# Fitting a minibinder to a histidine phosphatase

This site asks a binder to satisfy opposite charges at once. An arginine-rich pocket lies near helices that carry acidic side chains, and exposed aromatic rings offer nonpolar surface as well. Covering those rings means displacing water without stranding the neighboring charges.

The target was a histidine phosphatase family protein from Actinomycetota, possibly a single domain of it: MPLYLVRHAKAGSRHDFDGDDRDRPLTNSGRKQAAVLAERLSAVTPTVILSSPYLRCVETVEPLAIAIAAQVQTDERLAEFLESSSATGLARLLDVLRQLPDRAVVCSHGDVIPAIVESLADQGMRIDGTPQWGKASVWVLDRDDKQFVSARSWAPPVID

The starting design was a 63-residue helical minibinder: SMTREEIKEFVRDFYREHRDKLSPEELEELFEELLEDFEDESDRRLAYALFMAYLEDGDDDDL

The two are predicted to dock like this:
């Protein structure tokens, strides 16, 4: 019944990157986080993998896609500082999430995921445990007949 | 009250302005004082979640 919302893994400094921010890749640490996420999320038998088109998001879930012989599908509405920043855009994004199959994995950004979770909480979704918002954290959103009823989060993988 | 876009920009600007000057504990303490000026509870919760998304990441200025 659940959906899995993934914040992209570590991607380094925006200020030090020379190029289009959409193309900023994961760091080596972020790639290690992505590998751990592939192991953890493979265990929940994902049905589809949806991602922001930003390279760091795609790269975060690409090891999972390989592990389960699936492809990463992209959706511009999951992009940073975009659809989730207006009431109308956020409502459309929430409707996309409601229509996804069970155990869909959705990778997005650190401004998008809090907007989703807090909006659902305002609508009555229960938040269980201490919220984890860091890069490579996972929010597990439990659904009942397309309604989000509770959520909890997994801490980011610890990489040394 | 603020729009979601205004809240996102407020938190981003706060973090980027102070991250190099204050420790994580000092950042959180100062931010919590600013949150007291928010009238809307849902705005306050979103702002805090966004702030923690920056803070839990450490030295990255990216969401």
């Amino acid at each position: 019944m659940p959906l899995y919302l993934v914040r992209h893994a570590k991607a380094g400094s925006r200020h030090d990157f020379d190029g289009d921010d959409r193309d900023r890749p994961l760091t080596n640490s972020g790639r290690k986080q992505a590998a751990v996420l592939a192991e953890r999320l493979s265990a929940v038998t994902p049905t589809v993998i949806l991602s922001s088109p930003y390279l760091r998001c795609v790269e975060t879930v690409e090891p999972l896609a390989i592990a389960i012989a699936a492809q990463v599908q992209t959706d511009e509405r999951l992009a940073e500082f975009l659809e989730s920043s207006s009431a109308t855009g956020l409502a459309r994004l929430l409707d996309v999430l409601r229509q996804l199959p069970d155990r869909a994995v959705v990778c997005s950004h650190g401004d998008v995921i809090p907007a989703i979770v807090e909006s659902l909480a305002d609508q009555g979704m229960r938040i269980d445990g201490t919220p984890q918002w860091g890069k490579a954290s996972v929010w597990v959103l439990d659904r009942d007949d397309k309604q989000f009823v509770s959520a909890r989060s997994w801490a980011p993988p610890v990489i040394d | 009250s603020m729009t979601r876009e205004e809240i996102k920009e407020f938190v981003r600007d706060f973090y980027r302005e102070h991250r190099d000057k204050l420790s994580p504990e000092e950042l959180e303490e100062l931010f919590e004082e600013l949150l007291e000026d928010f009238e809307d509870e849902s705005d306050r919760r979103l702002a805090y979640a966004l702030f923690m998304a920056y803070l839990e990441d450490g030295d990255d200025d990216d969401l």

Every structure and binding effect described here was computed rather than measured.

In the starting model, the binder's helix 1 lay against the target loop around F81, and its helix 3 crossed target P114 and W133. Its acidic tail reached toward target R7, R14, R24 and R56. Each round made one or two replacements in the best design so far.

## Round 1: K8N+A49V

K8N+A49V made predicted binding much weaker and was discarded. In helix 1, binder K8 had formed a salt bridge with target D111, hydrogen-bonded to S84 and S85, and rested against F81. In helix 3, binder A49 had sat on target W133. Asparagine gives up charge and reach, while valine adds bulk beside the ring. Either could have been responsible, and the variant could not be placed reliably on the target.

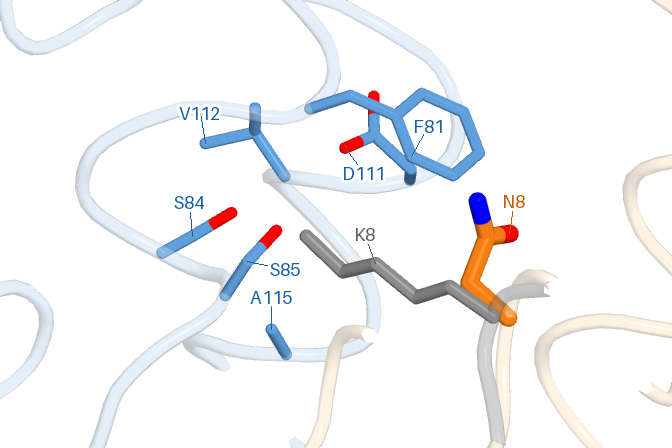
K8N, with the variant laid onto the earlier pose, shows the old side chain in gray, the new one in orange and target residues including F81, S85 and D111 in blue. The close-ups each come from a single predicted structure, whose polar contacts are dashed; only those that persist from model to model count as bonds in the text.

## Round 2: L63V

A large predicted loss followed L63V, so leucine stayed. This terminal binder residue had nestled against target F81, G110 and D111, with backbone hydrogen bonds to target H8 and G110. The shorter valine may have anchored the starting design's tail less well, but without a dependable model of the complex that remained a guess.

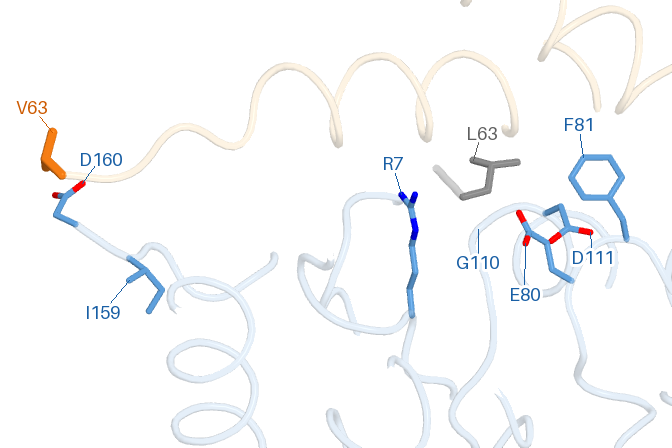
L63V is overlaid on the earlier pose near target F81, G110 and D111.

## Round 3: Y54F+L63Y

Y54F+L63Y was predicted to be harmless but brought no gain, and it was not kept. Binder Y63 preserved leucine's packing against target F81, G110 and D111, suggesting room for a ring at the end of the tail. In helix 3, binder Y54 had only grazed target F81, and phenylalanine made no lasting contact, so the hydroxyl seemed to contribute little.

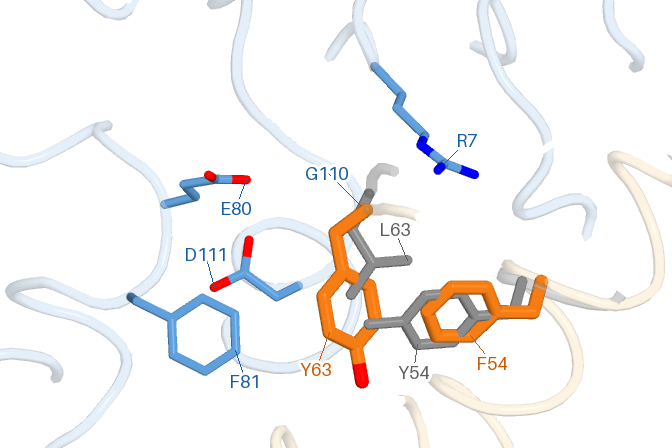
Y54F+L63Y is shown with target R7, F81, G110 and D111.

## Round 4: A49I

A49I was computed to be strongly unfavorable, and alanine was retained. No trustworthy binding arrangement emerged. Binder A49 had presented just a methyl group to target W133, and a branched side chain probably kept helix 3 from approaching as closely. This also made valine a plausible contributor to the loss in round 1.

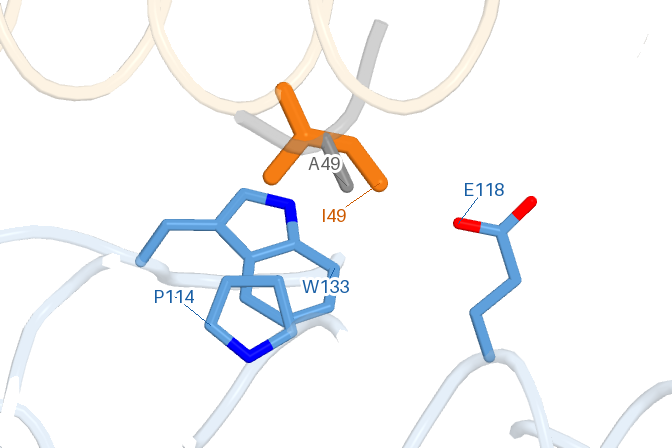
A49I appears among target P114, E118 and W133.

## Round 5: A49L+D60W

Predicted affinity was far lower with A49L+D60W, and the pair was dropped. Leucine again enlarged the binder position facing target W133. In the tail, tryptophan replaced an aspartate that had paired with target K135 and hydrogen-bonded to the backbone of G12. The variant's placement was uncertain, and crowding at one position could not be separated from lost charge at the other.

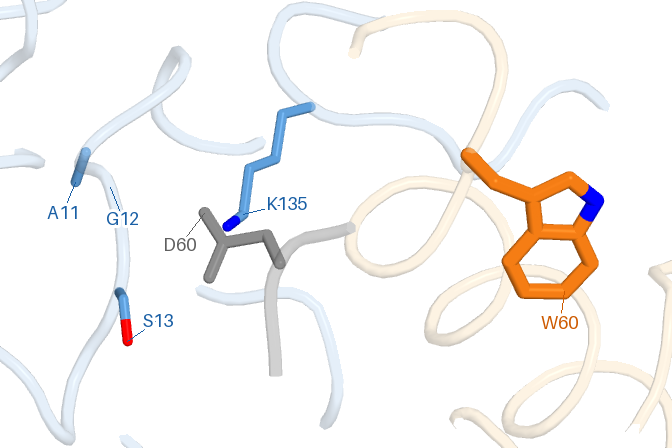
D60W is superimposed on the earlier pose beside target G12, S13 and K135.

## Round 6: R45H

R45H produced a large predicted loss, leaving the starting design as the best so far. From helix 3, binder R45 had formed salt bridges with target E118 and D122. Histidine is shorter and mostly uncharged at neutral pH, so it presumably could not serve this acidic patch. The modelled complex was too uncertain to confirm that.

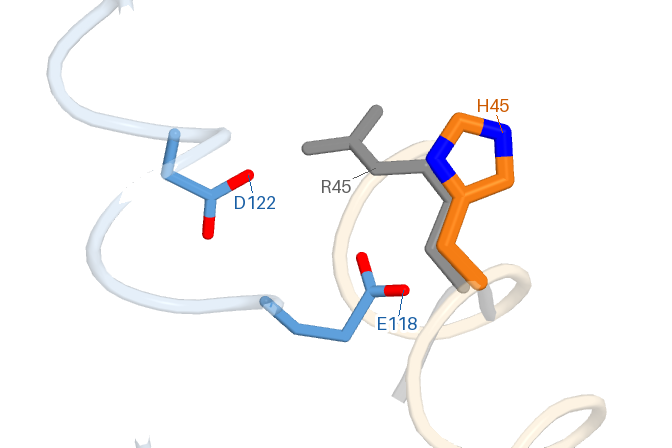
R45H is drawn with target E118 and D122.

## Round 7: R4F+E5Q

With R4F+E5Q, predicted binding was stronger, and both helix 1 replacements were carried forward. Binder R4 had leaned on target L90, whereas F4 lay against F81, D111 and A115. Binder E5 had shared a backbone hydrogen bond with target S85, while Q5 only brushed L82 and E83. Binder K8 also lost its hydrogen bonds to target S84 and S85.

Burying a ring beside target F81 may have outweighed those losses, and removing a negative charge near target E83 may have helped too. Neither replacement was tested alone.

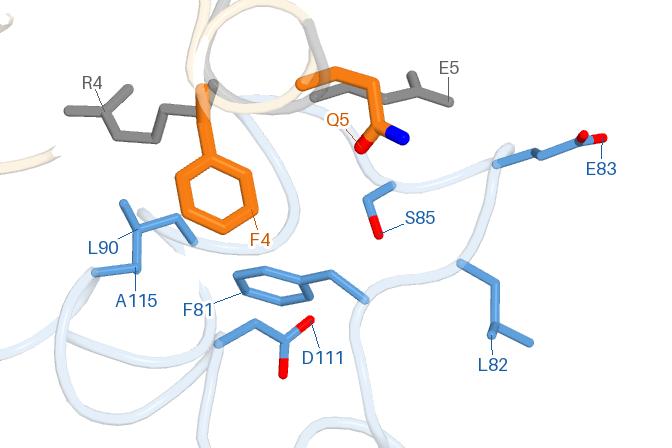
R4F+E5Q is shown with target F81, E83, S85, L90, D111 and A115.

## Round 8: E56Q

E56Q was predicted to be helpful and joined the best design so far. In helix 3, binder E56 had hydrogen-bonded to the backbone of target W133 and G134. Glutamine bonded to the backbone of P131 and W133, and binder A53 took over from M52 in packing against that tryptophan.

An amide can both donate and accept hydrogen bonds, whereas a carboxylate only accepts them and costs more to strip of water. That probably made glutamine the better partner for exposed backbone.

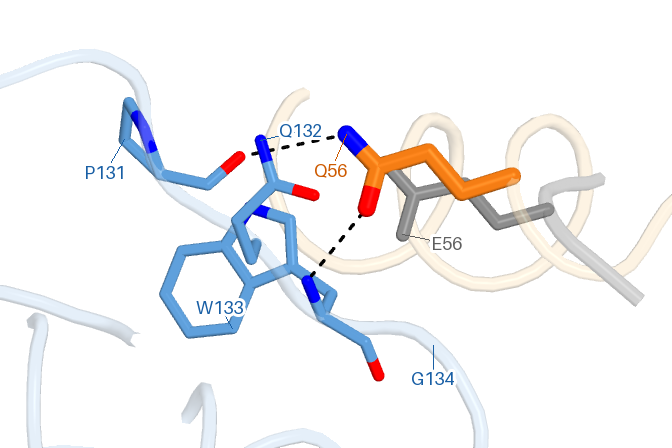
E56Q appears beside target P131, Q132, W133 and G134.

## Round 9: Q56F+D62E

Q56F+D62E was computed to be very unfavorable and was set aside. Binder F56 lost glutamine's hydrogen bonds and scarcely reached target G134. In the tail, binder D62 had formed salt bridges with target R14 and R24, but E62 found no stable partner despite having the same charge. The pocket may be sensitive to one extra methylene, although the lost amide could equally explain the result.

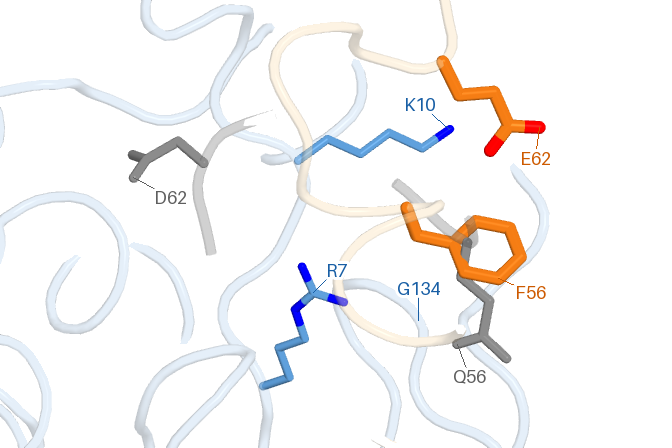
Q56F+D62E is shown near target R7, K10 and G134, with the old binder laid onto the new pose.

## Round 10: K8D

Predicted binding became much weaker with K8D, and lysine stayed. The salt bridge from binder K8 to target D111 gave way to two neighboring negative charges, and binder S42 lost its hydrogen bond to target D122. Turning attraction into repulsion was the likeliest cause.

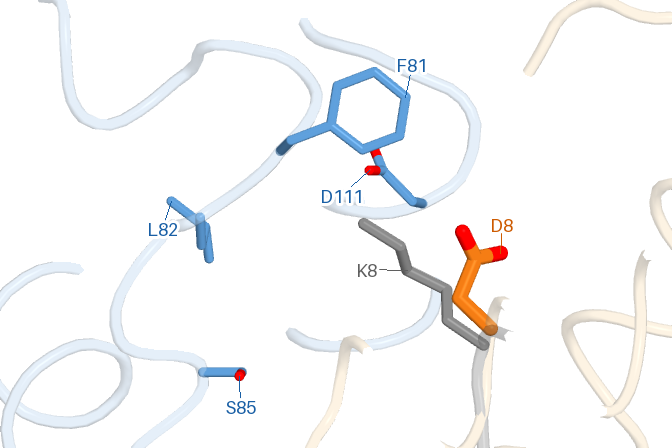
K8D is drawn among target F81, L82, S85 and D111.

## Round 11: K8Y+L50N

K8Y+L50N brought a large predicted loss and was not adopted. Binder Y8 still touched target D111 but could not pair with its charge. In helix 3, binder L50 had covered target D111 and P114, while the smaller, polar asparagine only skimmed G110 and P114. Both the missing salt bridge and the thinner nonpolar packing could have contributed.

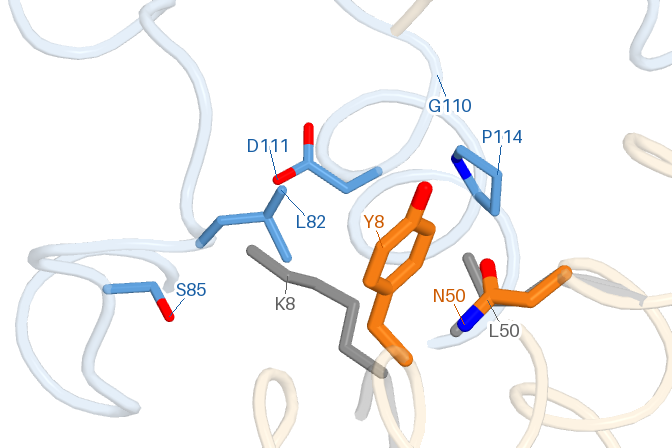
K8Y+L50N appears with target G110, D111 and P114.

## Round 12: Q5V+L46Y

Predicted affinity was higher with Q5V+L46Y, which became the best design so far. Binder Q5 had by then no consistent partner, whereas valine settled against target L82 and E83. In helix 3, binder L46 had touched target P114 alone. Tyrosine spread across D111, P114 and A115 and hydrogen-bonded to the D111 backbone.

Binder F4 meanwhile left target D111 and A115 for S86 and L90. The two rings appeared to share out the surface, although the gain could not be assigned to either replacement alone.

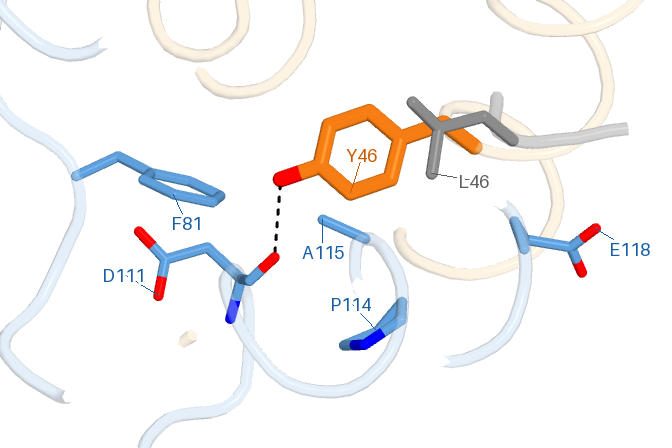
L46Y is shown with target F81, D111, P114 and A115.

## Round 13: E25A+D57G

E25A+D57G was predicted to be harmful and was discarded. Binder position 25, in helix 2, had no regular target contact before or after. Binder D57, at the end of helix 3, had formed salt bridges with target R7 and K135 and a hydrogen bond to the K135 backbone. Glycine lost all of these and also tends to loosen helices, making it the likelier cause.

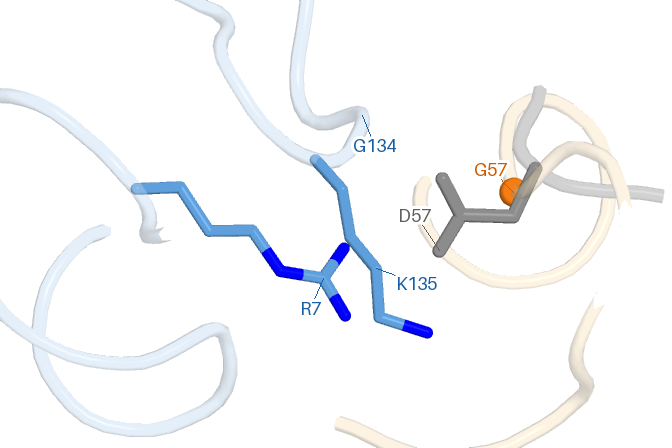
D57G is drawn beside target R7, G134 and K135.

## Round 14: D57G+L63V

D57G+L63V lowered predicted affinity, and neither replacement was kept. Glycine again gave up the salt bridges to target R7 and K135. Binder V63, however, maintained the packing against target G110 and D111 and made a backbone hydrogen bond with G110. The loss was milder than for L63V alone in round 2, perhaps because the interface had become less dependent on the tip of the tail.

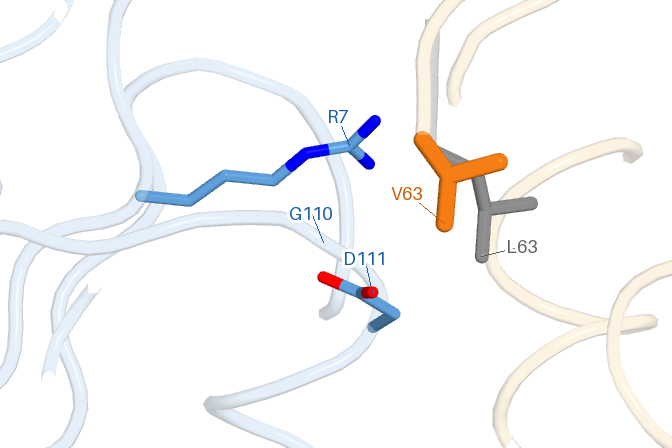
L63V appears with target R7, G110 and D111.

## Round 15: V5Q+D57G

For V5Q+D57G the predicted loss was large, and the pair was rejected. Binder Q5 kept valine's contact with target E83 but not with L82, while binder G57 again left target R7 and K135. This was the steepest drop among the D57G combinations, which suggested that V5 made a contribution of its own.

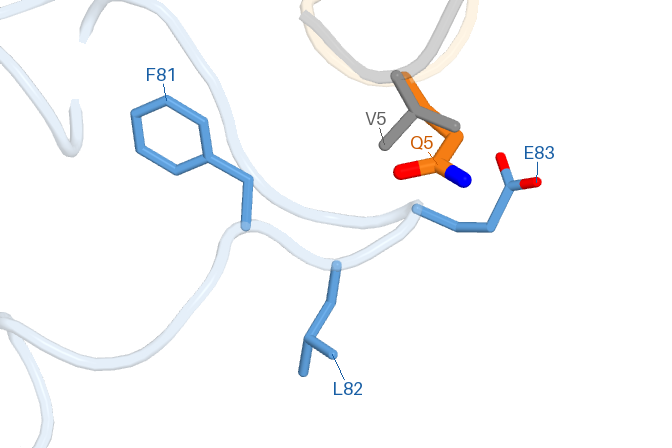
V5Q is shown beside target F81, L82 and E83.

## Round 16: V5L+Y46V

V5L+Y46V left predicted binding far weaker and was not carried forward. Binder L5 met target S85 instead of L82 and E83. Binder V46 touched target E118, losing tyrosine's hydrogen bond and its coverage of D111, P114 and A115. Binder F4 returned to target D111 and A115, apparently without compensating. Both new side chains were nonpolar, so shape seemed to matter beyond hydrophobicity.

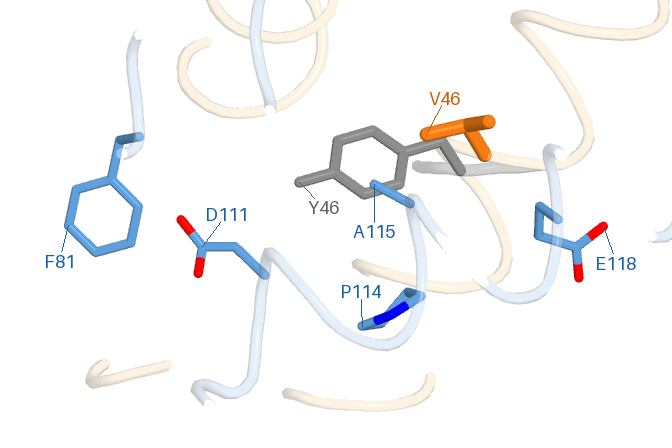
Y46V is drawn with target D111, P114, A115 and E118.

## Round 17: M52Q

M52Q was computed to be neutral, and methionine remained. Both side chains made only glancing contact with target W133 from the binder's helix 3, so the change in polarity probably had little to disturb.

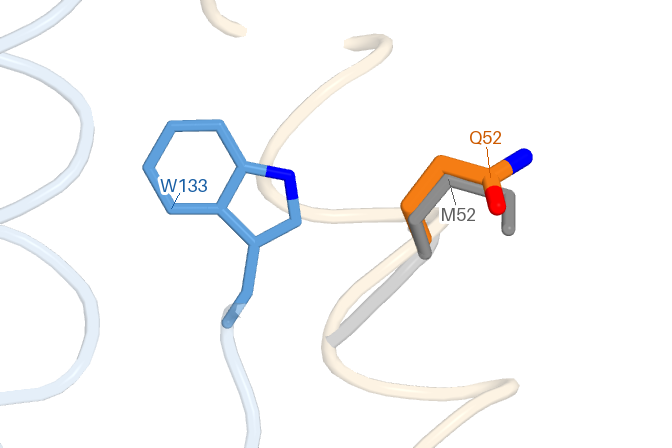
M52Q appears next to target W133.

## Round 18: F4L+R45K

Predicted affinity was essentially unchanged by F4L+R45K, which was not adopted. Binder L4 held on to target F81 but gave up phenylalanine's contacts with S85, S86, A87 and L90. Binder K45 kept the salt bridge to target D122 and lost the one to E118. The contacts did not explain why this cost so little, unless those that survived were the important ones.

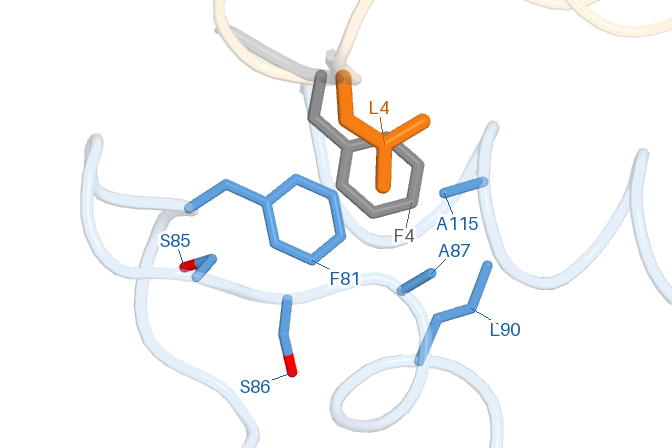
F4L is shown among target F81, S85, S86, A87 and L90.

## The resulting design: R4F+E5V+L46Y+E56Q

The best design overall came from round 12. Its interface was modelled with confidence, and its predicted binding was much stronger than that of the starting design.

Final sequence: SMTFVEIKEFVRDFYREHRDKLSPEELEELFEELLEDFEDESDRRYAYALFMAYLQDGDDDDL

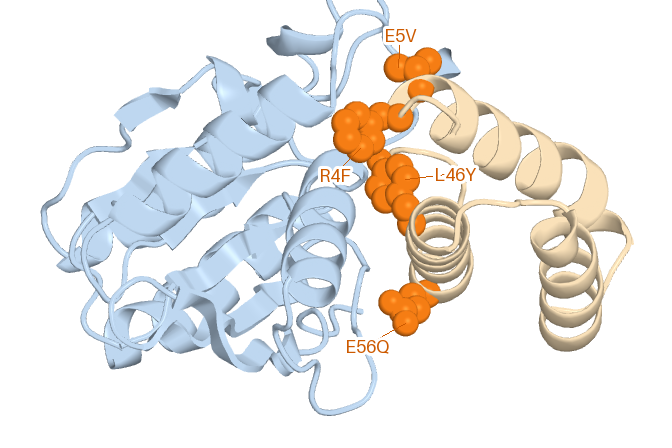
The whole final complex has the target in pale blue, the binder in pale orange and the side chains that differ from the start as orange spheres.

## What this target wants from a binder

On binder helix 1, the predictions favored a nonpolar residue at position 4 against target F81, either phenylalanine or apparently leucine. They also favored valine at position 5 against target L82 and E83, and lysine at position 8 opposite target D111. Every variant lacking that lysine was predicted to bind far more weakly, though only the charge reversal was tested alone.

On binder helix 3, they favored a long cationic side chain at position 45 near target D122, and Y46 and L50 over target P114. Position 49 did best as alanine against target W133. Binder Q56 suited the target's exposed loop backbone, and binder D57 paired with target R7 and K135. In the tail, the models placed binder D62 among target R14, R24 and R56, and accepted leucine or tyrosine at position 63. Binder positions 52 and 54 tolerated the replacements tried.

The predictions argued against adding bulk at binder position 49, removing the positive charge at 8 or 45, and using valine at 63, at least in the starting design. On evidence from paired replacements only, they also disfavored shrinking 46, making 50 polar, putting a ring at 56 or 60, using glycine at 57 and lengthening the acid at 62.